The target is a DUF5615 domain-containing protein.

Target sequence: MKLLFDENISYRVAKKLEPVTECLHVSRSGLKMPAKDAQIWNFAKKNNYIIVTFDEDFEDMSNLYGFPPKVILLRFGNSSTQELVEKLTFKLPEIKQFYDSEVYGLLEMF

Starting antibody Fv, numbered sequentially along each chain: VH: QVQLVQSGAEVKKPGASVKVSCKASGYTSTRYYMHWVRQAPGQGLEWMGYIDPYDGSTKYNEKFKGKATMTSDTSASTAYMELSSLRSDDTAVYYCARTKRRSRRFPYWGQGTTVTVSS VL: DIVMTQSPSTLSASVGDRVTITCKASQSIDDLLAWYQQKPGKAPKLLISDAEDLQSGVPSRFSGSGSGTEFTLTISSLQPDDFATYFCQQIKEDPLTFGQGTKLEIK

Backbone model:
């Protein structure tokens, strides 16, 4: 299970989560920054990442194209780095269950 | 790659209205908010509010309710802001700025539209 | 409303100097702060988001720090291109608010 964090999430979220789950921030992917949504989508598909994002454009892409890649859409309000790390850490069991699903390609987190 | 191009400078008399446009290029999504920010001469930046072009919903800074009206034309990738009942203290540069829907960070700005209100 | 207060209002410095601009929030905004550079007649340019995250294409001599109510923008070795006005912005809640600005002038 590998998580890819979109550019609208601080790099430090990925850094703080590295000890507890395999993850990458898009700025460390080798893509030219700022990366287009289609480039992020294709990178995640090719490299078996789950996209973690606030960007509802990835919801639209998930509905249109299906999975892979899977998408976790964060529907939190304005969250600090520490709050986001805590929320994602708490939700890791749910994320693992989502990763294992053969039916669902989109997870909304509130 | 995102570019925001605003309408040209306007000179108006007190009591008139003005409609500033902001045309977006380099993206096709309606999932972004268009924000408006004003800067009076020699002053700082004031957030005026935003419009969500997807559903037309708006949020205004209370200071500008009744003064500003924000609309959008999604088919033209253009947002508008109309200022009514202009006064001399409405003289400012008006910027559009675009974010992803949940972001309040403004990586993309229009070039600004100068509105001058003088009698 | 969250009031953002910058200091100093004007800063005179020479090329090669290390400069520091301070921004204080009237209440905690965690790390939800952005820094902008604005040159005369131009739109603001985003330099730093989330207090410390340098934007793509921004020179590494720019850095940000802080959390809670006090934040700093540092330019480690001032270059001629850096003479501009700098604004902080809180991104925690609406209405979004900016500091009043710091004008960085050549000495």
């Amino acid at each position: 299970m590998k998580l890819l964090f979109d550019e609208n999430i601080s790099y430090r979220v990925a850094k703080k989560l590295e000890p507890v789950t395999e993850c990458l921030h898009v700025s460390r992917s080798g893509l030219k920054m700022p990366a287009k949504d289609a480039q992020i989508w294709n990178f995640a598909k090719k490299n078996n990442y789950i996209i973690v994002t606030f960007d509802e454009d990835f919801e639209d892409m998930s509905n249109l194209y299906g999975f892979p890649p899977k998408v976790i859409l964060l529907r939190f309000g304005n969250s600090s780095t520490q709050e986001l790390v805590e929320k994602l850490t708490f939700k890791l069991p749910e994320i693992k269950q989502f990763y294992d699903s053969e039916v669902y390609g989109l997870l909304e987190m509130f | 790659q995102v570019q925001l191009v605003q309408s040209g400078a306007e000179v108006k008399k007190p009591g008139a209205s003005v409609k500033v446009s902001c045309k977006a290029s380099g993206y096709t999504s309606t999932r972004y908010y268009m924000h408006w920010v004003r800067q009076a001469p020699g002053q700082g930046l004031e957030w005026m509010g935003y419009i969500d072009p997807y559903d037309g919903s708006t949020k205004y800074n209370e200071k500008f309710k009744g003064k500003a009206t924000m609309t959008s034309d999604t088919s033209a990738s253009t947002a508008y802001m109309e200022l009514s009942s202009l006064r001399s203290d409405d003289t400012a540069v008006y910027y559009c700025a675009r974010t992803k829907r949940r972001s309040r960070r403004f990586p993309y700005w229009g070039q600004g539209t100068t509105v001058t209100v003088s009698s | 409303d969250i009031v953002m207060t910058q200091s100093p209002s004007t800063l005179s410095a020479s090329v090669g100097d290390r400069v520091t601009i301070t921004c204080k929030a009237s209440q905690s905004i965690d790390d939800l702060l952005a820094w902008y550079q604005q040159k005369p007649g131009k739109a603001p340019k985003l330099l730093i988001s989330d207090a410390e995250d340098l934007q793509s294409g921004v020179p590494s001599r720019f850095s940000g720090s802080g959390s809670g109510t006090e934040f700093t923008l540092t330019i480690s070795s001032l270059q001629p291109d850096d003479f501009a006005t700098y604004f902080c912005q809180q991104i925690k809640e609406d209405p979004l608010t900016f500091g009043q600005g710091t004008k960085l002038e050549i000495k």

All structures and outcomes here are computed by a structural model, so they are plausible predictions that no measurement has checked.

Round 1 makes the change VL Leu32His in CDR-L1, where the leucine rests against the target loop of Asn78, Ser79 and Ser80. What this does, basically, is cut predicted binding sharply, so the starting design remains the reference, meaning the best design so far. The model cannot place the variant reliably. A flat, polar ring probably fits this loop less well than leucine's branched hydrocarbon.

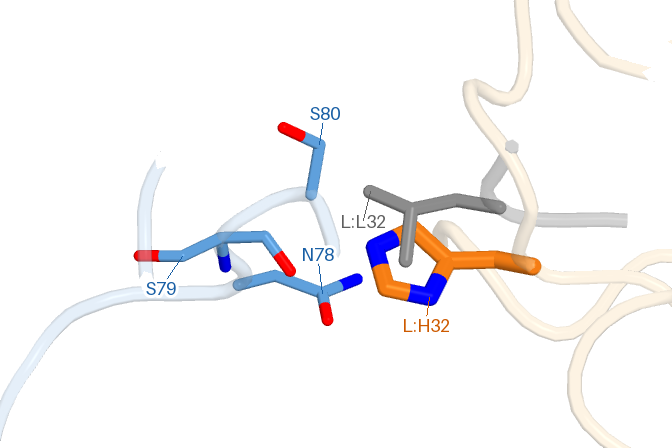
VL Leu32His beside target Asn78, Ser79 and Ser80, with the old side chain gray, the new one orange and target residues blue. Only one of the repeated predictions is pictured each time, with dashes for its possible hydrogen bonds; the text follows the consensus of the predictions, so the two can differ.

Round 2 tries VL Leu32Ser, replacing the same leucine against target residues 78 to 80. With serine in place, predicted binding falls far below the reference. No dependable pose emerges, but serine is likely too small and polar to supply leucine's packing.

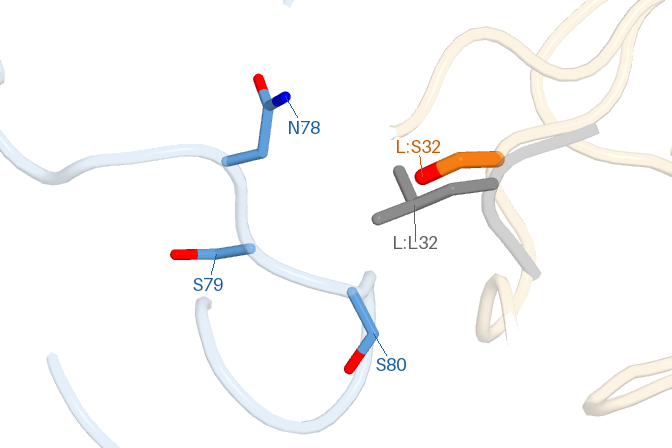
VL Leu32Ser with target Asn78, Ser79 and Ser80.

Round 3 combines VL Asp30Thr/Lys92Ile. Asp30 in CDR-L1 touches target Ser80 and lies near the like-charged target Glu83, while Lys92 in CDR-L3 makes a backbone hydrogen bond to target Asn78. Per the model, the pair appears to compromise binding, and it is dropped. The new contacts are uncertain. Any relief of charge repulsion seems to be outweighed, though neither change can be blamed alone.

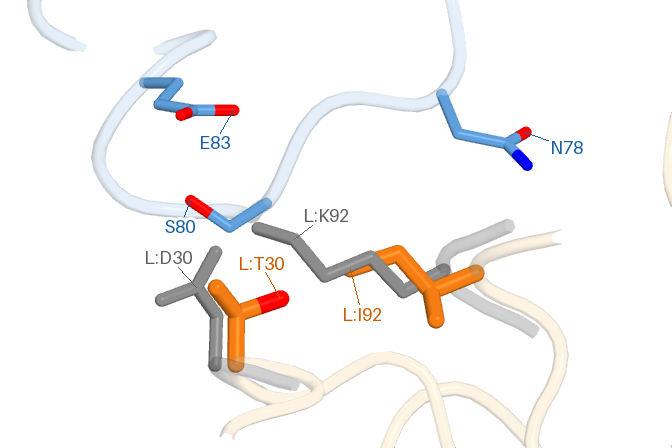
VL Asp30Thr/Lys92Ile with target Asn78, Ser80 and Glu83.

Round 4 moves to CDR-L2 with VL Glu52Asp/Asp53Pro. Glu52 lies against target Arg12, and Asp53 forms a salt bridge with that arginine and a hydrogen bond with target Ser10. The model's output is severely impaired binding, so the reference stands. The variant has no trustworthy pose. Proline removes a carboxylate and constrains the backbone, which could disrupt the hold on target Arg12, and the shorter acid at VL 52 may contribute.

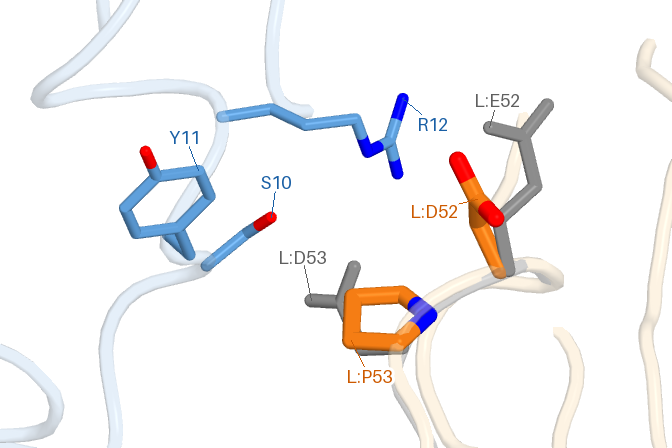
VL Glu52Asp/Asp53Pro laid onto the earlier design's pose, with target Ser10, Tyr11 and Arg12.

Round 5 pairs VH Arg101Tyr with VL Ile91Val. The arginine, in CDR-H3, forms a salt bridge with target Glu56, and the isoleucine, in CDR-L3, makes a backbone hydrogen bond to target Asn78. These changes within the binding region are predicted to disfavor binding and are not kept. The model leaves the pose unresolved. Losing a positive charge opposite an acid is a plausible cause, but the valine's share cannot be separated.

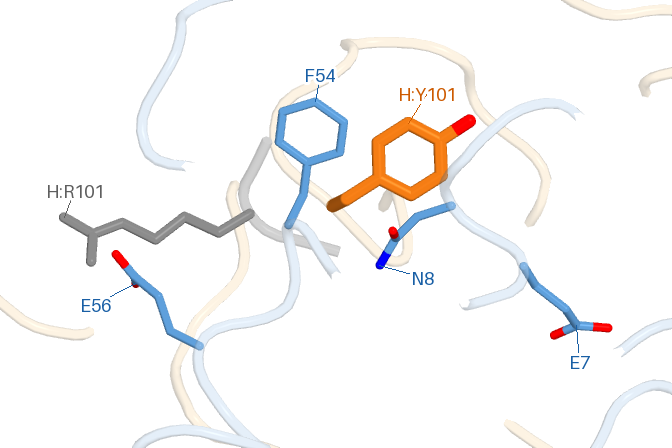
VH Arg101Tyr with target Glu7, Asn8, Phe54 and Glu56.

Round 6 tests VL Leu32Tyr, returning to the leucine that meets target Asn78, Ser79 and Ser80. Predicted affinity shows a steep decline from the reference, again without a reliable pose. Histidine, serine and tyrosine all fare badly, which suggests that this site depends on leucine's particular size and nonpolar shape.

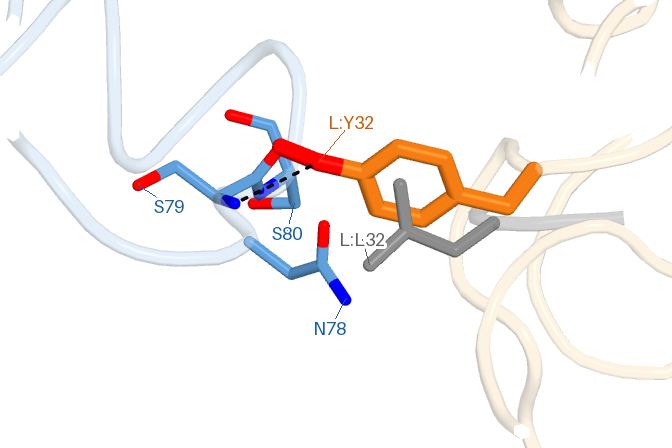
VL Leu32Tyr with target Asn78, Ser79 and Ser80.

Round 7 makes VH Lys100Glu in CDR-H3. The lysine forms salt bridges with target Asp6, Glu7, Asp37 and Asp55, and also presses against the last of these. What the change does, in the model, is greatly reduce binding, so lysine stays. No convincing complex is found. The likely reason is that a carboxylate is repelled by the same acidic cluster that attracts lysine.

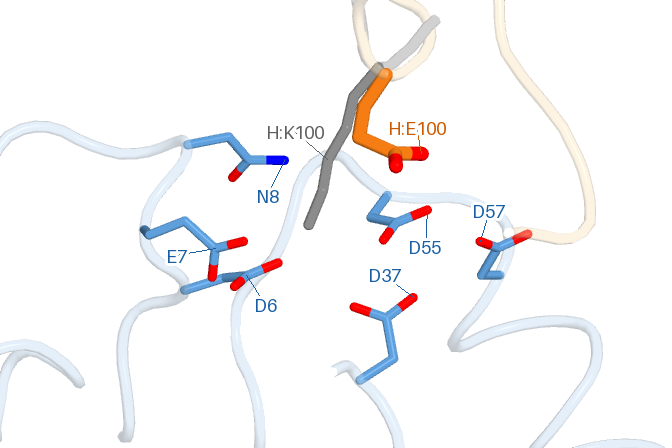
VH Lys100Glu laid onto the earlier design's pose, with target Asp6, Glu7, Asp37 and Asp55.

Round 8 tries VH Pro107Gln, at a CDR-H3 position with no lasting target contact. With glutamine in place, predicted binding rises, and this variant becomes the reference. Glutamine makes no steady contact either, and VH Lys100 loses its salt bridge to target Asp37, so the contacts do not explain the gain. Releasing proline's backbone constraint may let the loop settle differently.

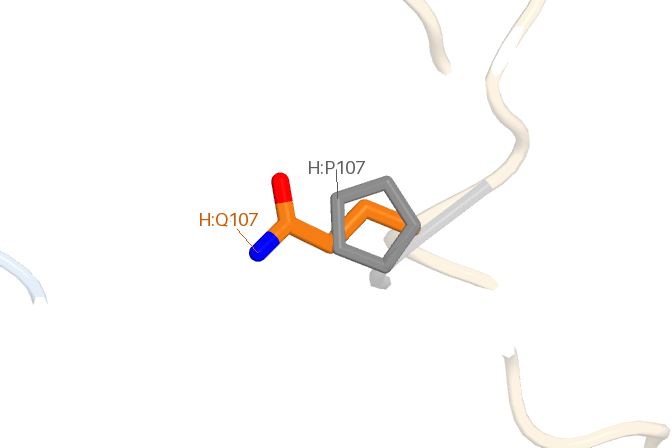
VH Pro107Gln, with no target residue near enough to be drawn.

Round 9 changes CDR-H1 with VH Thr30Lys/Arg31Tyr. In the reference, Thr30 has no stable contact, while Arg31 lies against target Glu56 and Asp60 and forms salt bridges with both. Per the model, the pair appears to boost binding, and both changes join Gln107 in the reference.

VH Tyr31 now packs along the target's helical Glu56, Asp57 and Asp60 and hydrogen bonds to Asp60. VH Lys30 only grazes target Asp57 and Asp60, and VH Arg101 loses its packing against target Glu56. The ring may cover the helix well while lysine keeps a positive charge nearby, although neither is tested alone. An acidic surface, it seems, need not be met by salt bridges at every position.

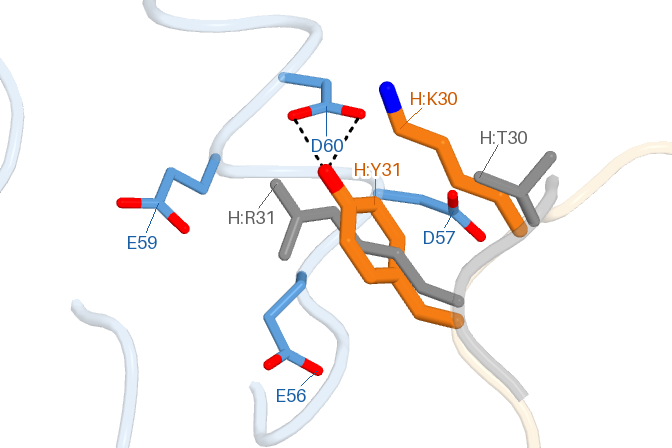
VH Thr30Lys/Arg31Tyr with target Glu56, Asp57, Glu59 and Asp60.

Round 10 combines VH Tyr27His/Lys100Asn. Tyr27 in CDR-H1 has no steady contact, and Lys100 now packs against target Asn8 and Asp55, with a salt bridge to the latter. The model's output is impaired binding, and the reference is retained. VH His27 finds no regular partner, while Asn100 hydrogen bonds to target Asn8. A short, neutral amide probably cannot replace lysine's reach and charge, though the histidine may also matter.

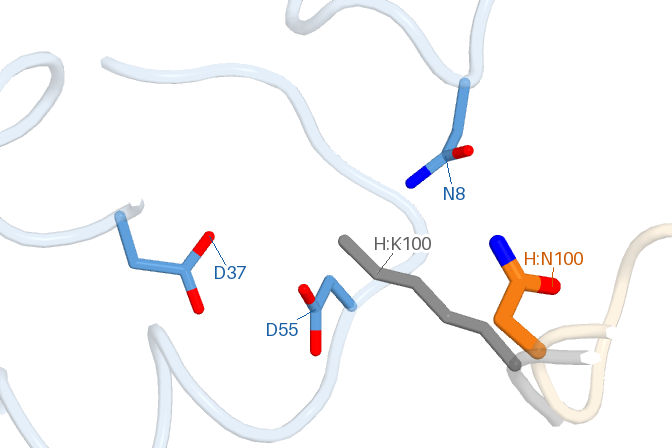
VH Lys100Asn with target Asn8, Asp37 and Asp55.

Round 11 makes VH Phe106Arg, at a CDR-H3 residue that does not consistently touch the target. This change has a roughly neutral influence on predicted binding and is not carried forward. The arginine packs against target Glu7 and forms a salt bridge with it, and VH Lys100 gains a bridge to target Asp57. New ion pairs need not bring a net gain, perhaps because stripping water from charges offsets their attraction.

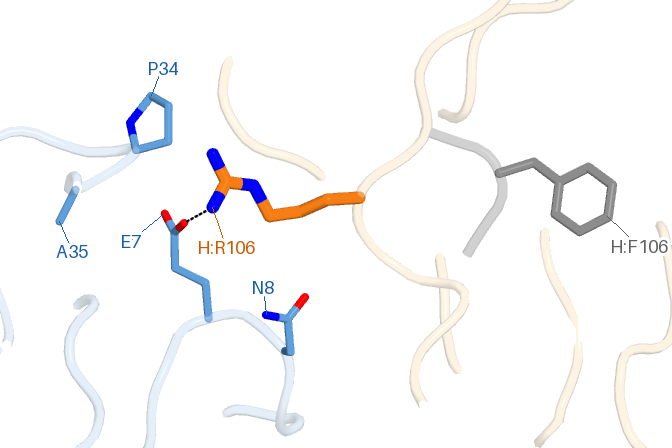
VH Phe106Arg with target Glu7, Asn8, Pro34 and Ala35, the old binder laid onto the new pose.

Round 12 tests VL Glu52Asp/Asp53Ser. In the reference both acids form salt bridges with target Arg12, against which Glu52 also packs. Asp53 additionally touches target Ser10 and Tyr11 and hydrogen bonds to the serine. Predicted affinity declines from the reference, and the pair is set aside.

VL Asp52 keeps its salt bridge but loses the packing, and Ser53 keeps only the hydrogen bond. VL Ser56 gains contact with target Met33 and Pro34, apparently too little to compensate. As in round 4, a weaker hold on target Arg12 is the likely cause. Both rounds include Glu52Asp, so neither isolates VL position 53.

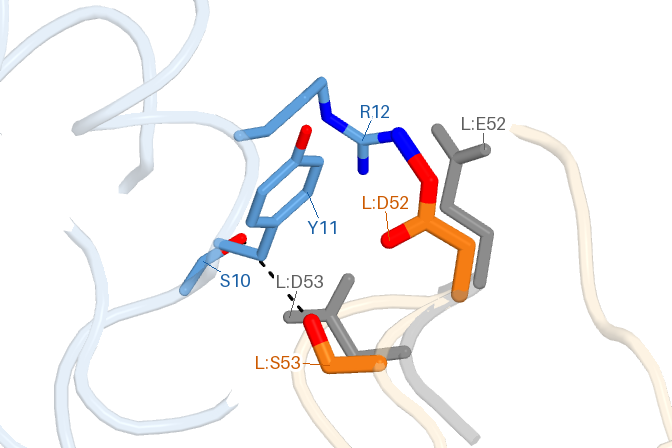
VL Glu52Asp/Asp53Ser with target Ser10, Tyr11 and Arg12.

Round 13 tries VH Tyr33Glu in CDR-H1, where the tyrosine has no persistent target contact. What this does, basically, is boost predicted binding, and the variant becomes the reference. The glutamate has no steady partner on the target either, so the contacts leave this gain unexplained.

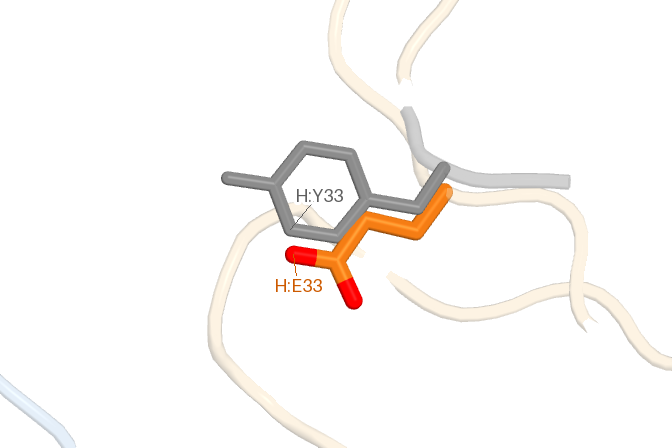
VH Tyr33Glu, with no target residue near enough to be drawn.

Round 14 makes VH Arg105Glu in CDR-H3, at another residue without a steady target contact. With glutamate in place, predicted binding falls steeply, so arginine is kept. The model gives no reliable arrangement for the complex. This loop faces an acidic surface, and reversing one of its charges may weaken longer-range attraction or disturb its shape.

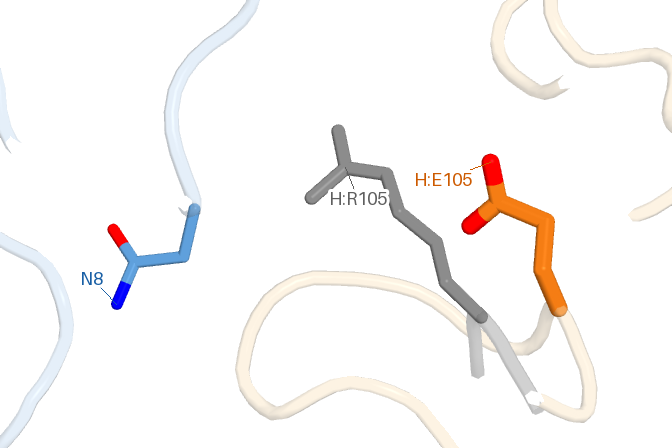
VH Arg105Glu with target Asn8.

Round 15 tests VL Ile91Lys, at the CDR-L3 residue whose backbone hydrogen bonds to target Asn78. Per the model, the change appears to be about neutral, and the reference stands. The backbone bond survives, which may explain why so different a side chain is tolerated. Elsewhere, VH Tyr27 gains a hydrogen bond to target Asp37, VH Lys30 a salt bridge to target Asp60, and VH Arg105 a hydrogen bond to the backbone of target Glu7, all without clear predicted benefit.

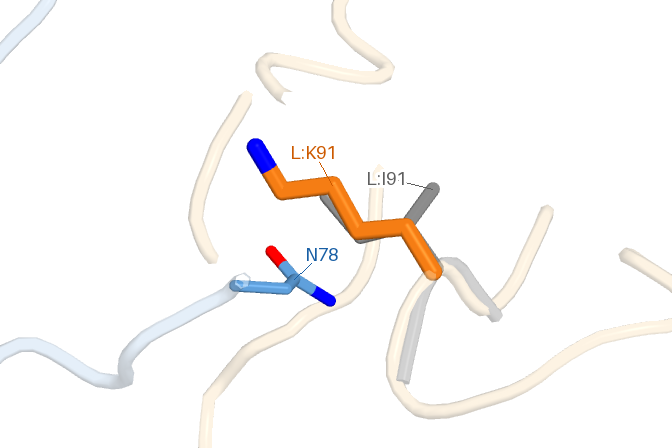
VL Ile91Lys with target Asn78.

The best design overall is the reference from round 13, carrying VH Thr30Lys/Arg31Tyr/Tyr33Glu/Pro107Gln and an unchanged VL. It is predicted to bind far better than the start, and its interface is modelled with confidence.

Final sequence: VH: QVQLVQSGAEVKKPGASVKVSCKASGYTSKYYEMHWVRQAPGQGLEWMGYIDPYDGSTKYNEKFKGKATMTSDTSASTAYMELSSLRSDDTAVYYCARTKRRSRRFQYWGQGTTVTVSS VL: DIVMTQSPSTLSASVGDRVTITCKASQSIDDLLAWYQQKPGKAPKLLISDAEDLQSGVPSRFSGSGSGTEFTLTISSLQPDDFATYFCQQIKEDPLTFGQGTKLEIK

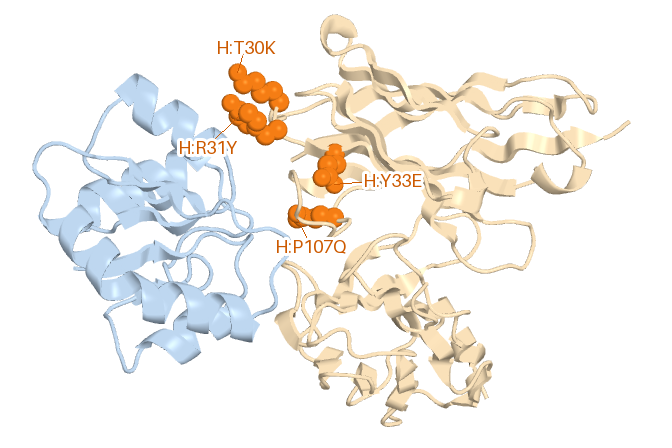
The whole final complex, with the target pale blue, the binder pale orange and side chains that differ from the start as orange spheres.

The predictions favor a binder that matches each charged region of this target separately. Toward target Asp55 and Glu56, they favor a positive CDR-H3, with VH Lys100, Arg101 and Arg102 forming salt bridges and Arg105 retained. Along the target helix bearing Glu56, Asp57 and Asp60, they favor aromatic VH Tyr31 together with Lys30, while VH Ser29 hydrogen bonds to Asp57. They also favor VH Glu33 and Gln107, for reasons the contacts do not reveal.

Around target Arg12, the favored design is acidic, with VL Asp31, Glu52 and Asp53 forming salt bridges. Against target residues 78 to 80, it keeps leucine at VL 32 and a backbone hydrogen bond from VL 91, where isoleucine and lysine serve about equally. The predictions argue against acids at VH 100 or 105, against small polar or aromatic replacements for VL Leu32, and against shortening VL Glu52 while removing the charge at VL 53.